# Reshaping a minibinder for a Bacilli N-acetyltransferase

The target, an N-acetyltransferase from Bacilli: MQIRTIHPTDYLAVDLLIRAAFTPTAFGYGNEAELVEKIRLSKEYIPELELVAVKNQMIVGHGLLSEVSLVHEKDQTIGLVLAPLAISPDTQKQGIGSQLMHELEARAQQLNYPFISILGHPDYYTKFGYVPAEYYLVKAPFDVPTEAFMIKSLTKDGLKKRPGMIQYPSAFNE

The starting binder, 68 residues long: MKIEDFVEKFAKSEIKSLEDYKKEQNKFFKELLKEGKEEAKEDNYSLDLSGPMFLLMKLMREEKEKRQ

The binder's second helix lies across target F27, H121 and P145. The loop that follows runs past target G95 to G97, L85 and L119, and the third helix meets target F142, Y168 and F172. All structures and effects on binding here are computed, not measured.

Each mutant is made from the running best, initially the starting design, and compared with it. Substitutions carry forward only where stated.

## The second helix and the central loop

Would L32I and L33Q make the complex more or less stable? Less stable, by prediction. In the second helix, binder L32 rests against target A26 and F27, and binder L33 against target H121 and P145. The mutant cannot be placed reliably, so its contacts are unknown, and neither substitution can be blamed alone.

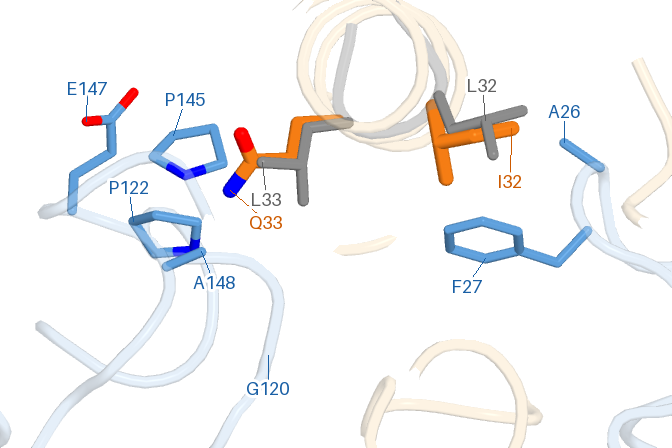
L32I and L33Q near target A26, F27 and P145, with old side chains gray, new ones orange and target residues blue. In every panel, a dashed line is a polar contact in that particular model; a bond that most other predictions lack is treated as absent in the text.

How does L47Q alter the interaction? It leaves the predicted interaction about the same. Like leucine, glutamine in this loop position touches target L85 and Y124. Backbone hydrogen bonds with target L85 and Y125 disappear, perhaps offset by new packing against Y125.

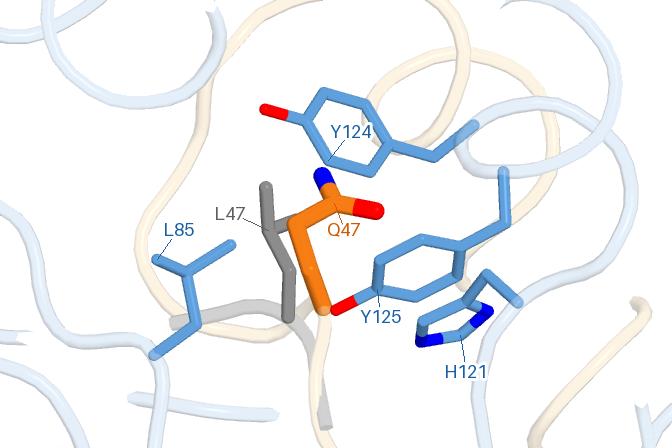
L47Q beside target L85, Y124 and Y125.

After L49K and L55A, does the binder bind more or less avidly? Less avidly, the model suggests. Binder L49, in the loop, meets target F27, L119 and G120, while L55, in the third helix, touches target G30. No dependable arrangement emerges, though a charge in the largely nonpolar surroundings of position 49 may be costly.

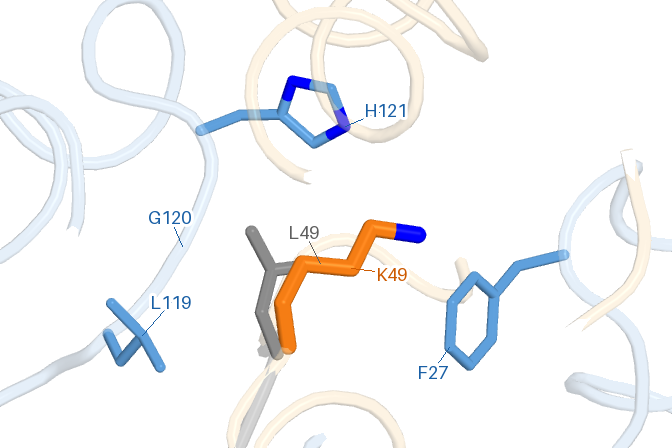
L49K among target F27, L119, G120 and H121.

Does Q25Y make a better or a worse binder? Neither; predicted binding stays comparable. Tyrosine keeps this second-helix position's hydrogen bond to the backbone of target D143 and also leans on that residue. Binder K22 stops packing there, so the exchange may be roughly even.

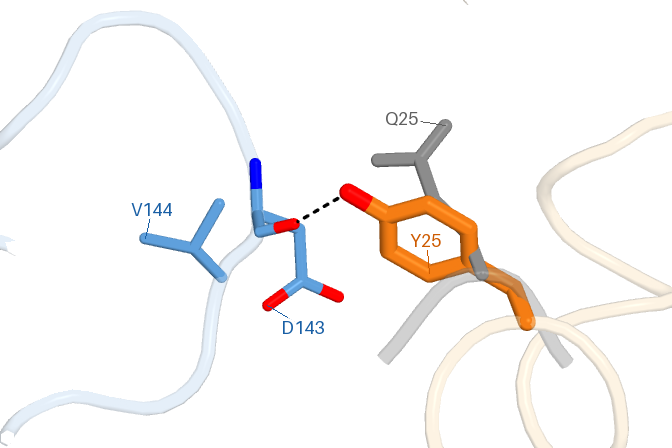
Q25Y next to target D143 and V144.

Could L33S cost the binder some of its grip? Yes, the predicted grip loosens greatly, and no convincing bound structure is found. This lone substitution shows that position 33 matters. Small, polar serine probably cannot fill the space that leucine occupies against target H121 and P145.

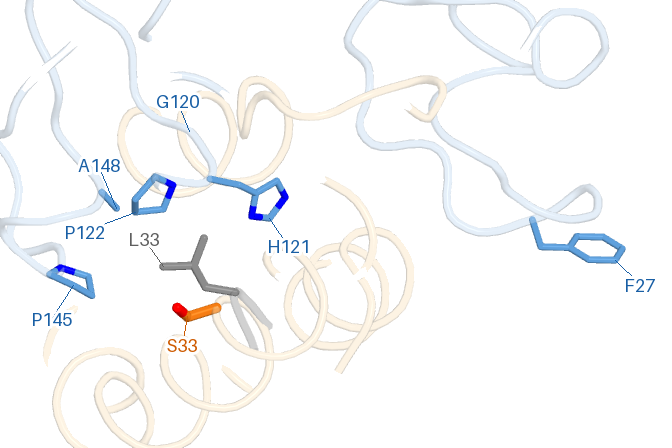
L33S facing target H121, P145 and A148.

Would the complex be more or less stable with L32I, L33T and L55A? Far less stable, as computed. The original leucines touch target A26 and F27, H121 and P145, and G30, respectively; where their replacements sit is uncertain. Losing L33 is a plausible cause, given L33S, and the beta-branched isoleucine and threonine may also weaken the helix.

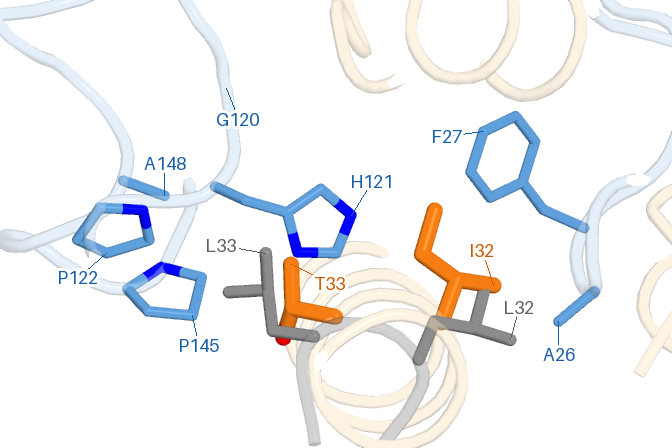
L32I and L33T near target A26, F27, H121 and P145.

## The entrance to the loop

What does N44Q do to the interaction? Essentially nothing, in the prediction. The longer amide still lies against target Q92. A hydrogen bond from the loop's backbone to Q92 is lost, which suggests that it contributes little.

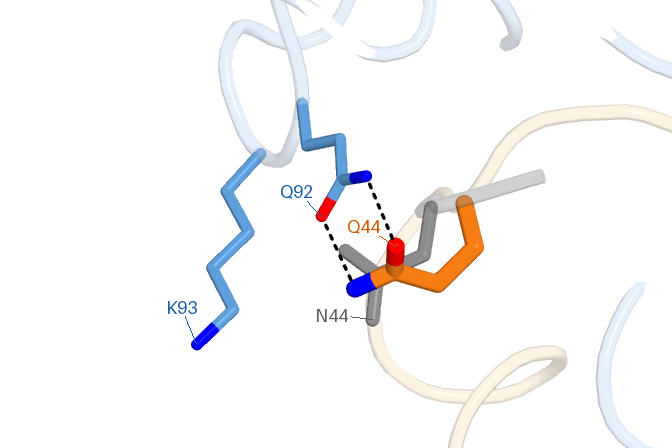
N44Q alongside target Q92 and K93.

With K2R, F29A and D43Y, is binding more or less avid? It is predicted to be far less avid, with no trustworthy placement. Originally, binder K2 hydrogen-bonds to the backbone of target T25, and binder F29 spans target F27 and P145. Binder D43 hydrogen-bonds to target Y124 and the backbone of G95, I96 and G97, whose amides suit a carboxylate. Losing either that carboxylate or the phenyl ring could explain the drop.

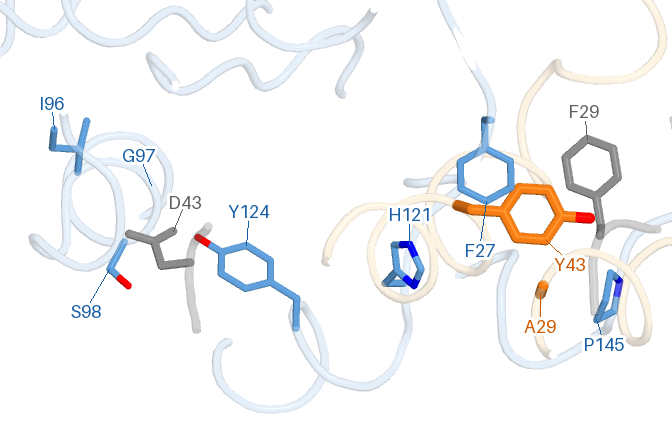
D43Y and F29A, with the mutant laid onto the earlier design's pose, near target F27, I96, G97, Y124 and P145.

Is the binder better or worse with K41F and Y45F? Much worse, by prediction. Binder K41, late in the second helix, touches target D123, and binder Y45 touches target Q92. Phenylalanines may suit these polar neighbors poorly, but without a reliable structure the size of the loss is unexplained.

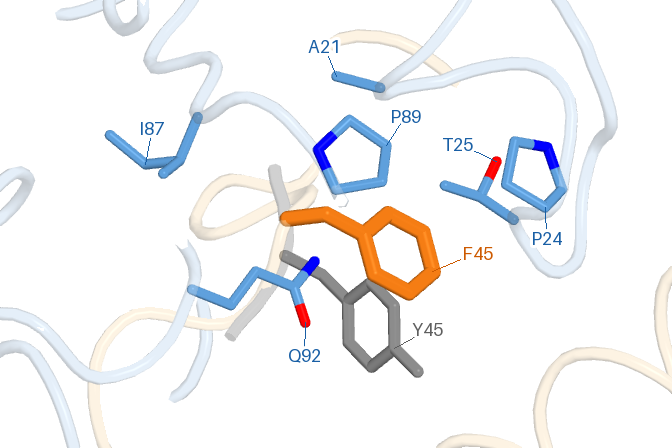
Y45F near target A21, P24, I87 and Q92.

Could K37H, Y45H and L49Q weaken the binder's hold? Yes, the modelled hold loosens. Yet each new residue adds hydrogen bonding: H37 to target D123, H45 to the backbones of target A21 and I87, and Q49 to target H121. However, position 49 gives up packing against target F27 and L119, and binder N44 leaves target Q92. The new polar bonds may not repay those losses.

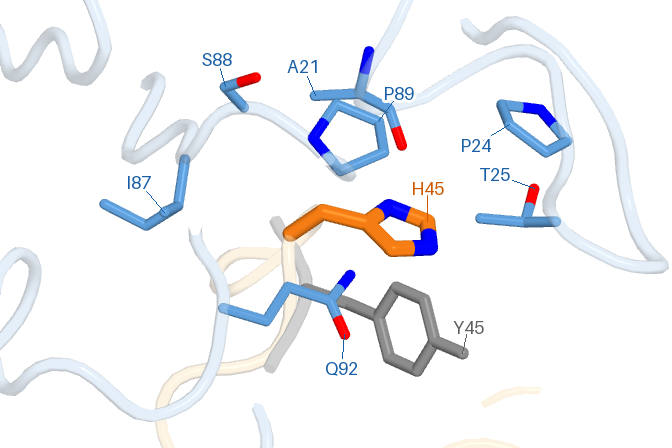
Y45H beside target A21, I87 and Q92.

## The loop and the third helix

Would L49Y and L55K leave the complex more or less stable? More stable, the model indicates. Y49 keeps the backbone pairing with target L119 and trades contact with target F27 for H121. K55 still touches target G30, reaches N31 and hydrogen-bonds to the backbone of Y29. Either substitution could supply the gain, and both enter the running best.

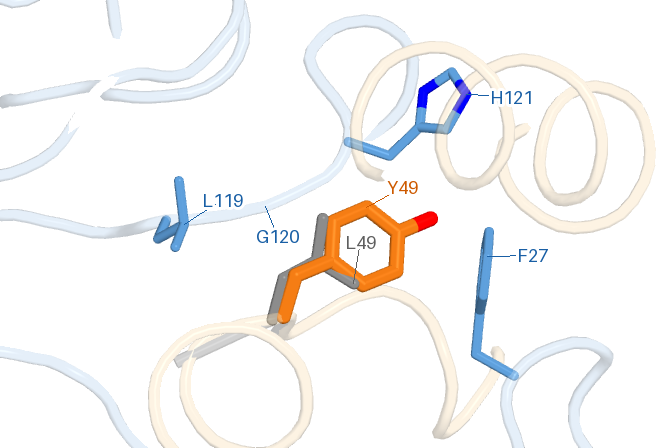
L49Y among target F27, L119, G120 and H121.

How does P52K change the interaction? The predicted interaction is enhanced. Proline, early in the third helix, touches target G30 in the running best. Lysine instead hydrogen-bonds to target T25 and the G28 backbone and forms a salt bridge with target E32. Its reach and charge appear to suit this polar patch, and it is carried forward.

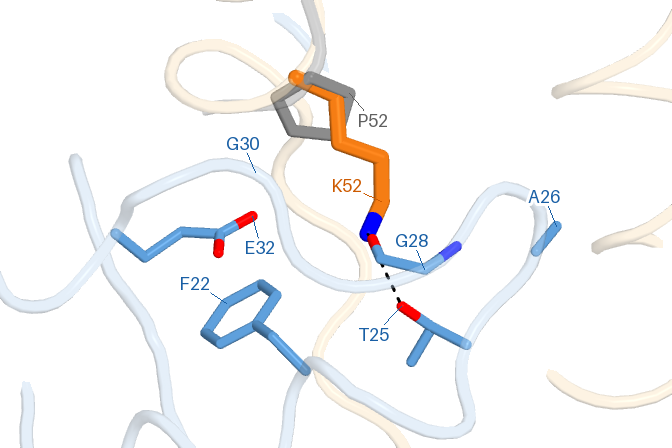
P52K near target T25, G28, G30 and E32.

After E14N, D43E and S46G, does the binder bind more or less avidly? More avidly, as computed. Binder position 14 has no steady target contact before or after. The longer E43 keeps hydrogen bonds to target I96, G97 and S98, drops those to G95 and Y124, and gains a salt bridge with K127. Binder G46 bonds to the backbone of target A21, replacing serine's contacts with target F22, L85 and I87. Their contributions cannot be separated, and all three join the running best.

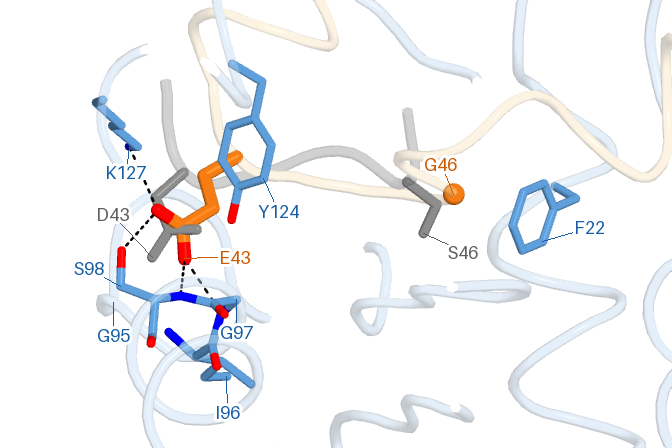
D43E and S46G with target F22, G95 to S98, Y124 and K127.

## Across the helices and loop

Could L33M, S50T and M53I cost the binder some grip? No, the predicted grip stays about as before. M33 keeps leucine's contacts with target H121, E147 and A148 and exchanges P145 for P122, consistent with a need for nonpolar bulk. In the third helix, T50 settles against target A83, L119 and F172, which serine only grazes, while I53 loses target V144. The running best is unchanged.

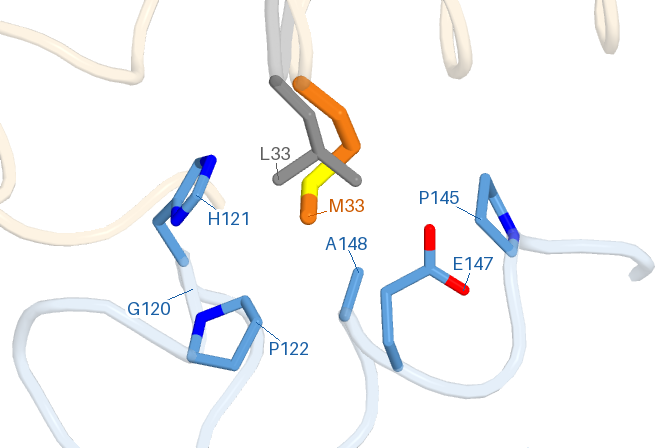
L33M facing target H121, P122, P145, E147 and A148.

Would L32K make the complex more or less stable? Less stable, by prediction. Lysine touches target A26 and F27 just as leucine does, but a charged side chain probably covers this nonpolar patch less well. Binder M1 also loses target F27, and new contacts from binder K2 and K22 apparently do not compensate.

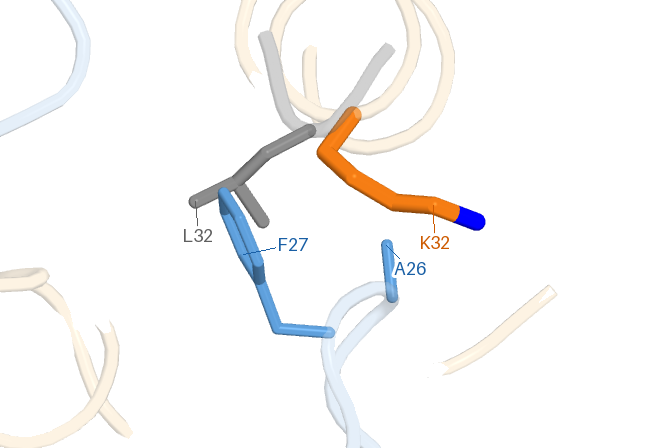
L32K against target A26 and F27.

How do E43D, Y49L and G51A alter the interaction? The computed interaction is diminished. D43 regains hydrogen bonds to target G95 and Y124 but loses the K127 salt bridge. L49 keeps tyrosine's partners with a smaller side chain, and A51, in the third helix, presses on target E32. Binder E39 also leaves target T25 and A26. The shorter reach at position 43 may matter, though it is not isolated here.

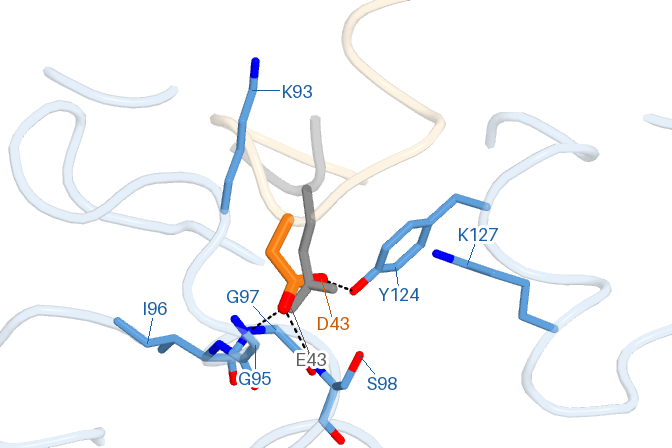
E43D near target K93, G95 to S98, Y124 and K127.

Do I3R, E42N and K52R yield a better or a worse binder? A worse one, the model predicts. R3, in the first helix, leaves target F27 for P24 and T25. N42 still touches target K93 but cannot form glutamate's salt bridge. R52 keeps the bond to target T25 and meets F22 and F27, but loses backbone bonds to A26 and G28. Binder E43 also loses its bridge to target K127, so several losses may add up.

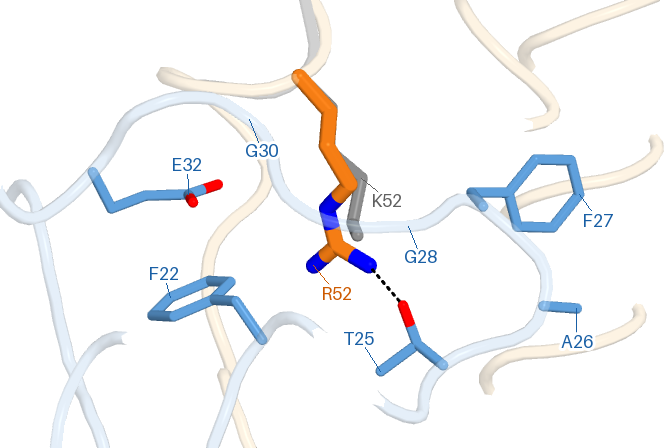
K52R among target F22, T25, A26, F27 and G28.

## The whole interface

The best design carries E14N, D43E, S46G, L49Y, P52K and L55K, and is predicted to bind far better than the start.

Its sequence: MKIEDFVEKFAKSNIKSLEDYKKEQNKFFKELLKEGKEEAKEENYGLDYSGKMFKLMKLMREEKEKRQ

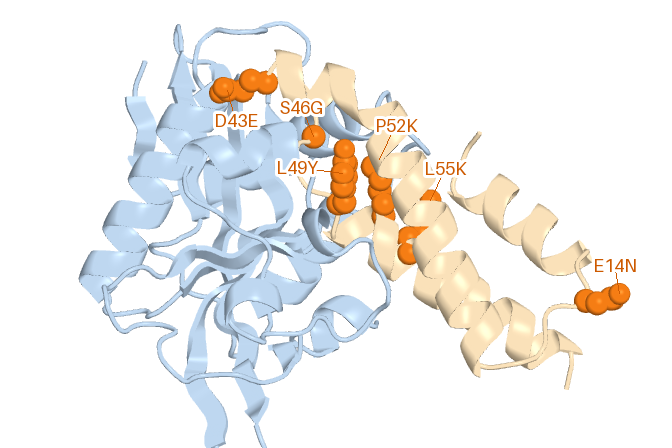
The final complex, with the target pale blue, the binder pale orange and side chains that differ from the start as orange spheres.

The predictions favor a nonpolar face on the binder's second helix: leucine at 32 against target A26 and F27, and leucine or methionine at 33 beside target H121. Binder I3, F29, M53 and F54 supply further nonpolar contact, though none is tested alone.

In the loop, they favor backbone pairing with target L85 and L119 and a carboxylate at 43 facing target I96 to S98. Glutamate at 43, glycine at 46 and tyrosine at 49 are favored as parts of combinations. In the third helix, lysine at 52 helps by itself, probably through hydrogen bonds around target T25 and G28, while lysine at 55 shares its credit with tyrosine at 49.

Binder positions 25, 44 and 47 tolerate the substitutions tried. The predictions argue most directly against serine at 33 and lysine at 32 and, from combined substitutions only, against other polar residues at 33, lysine or glutamine at 49, and removing the charges at 41 to 43.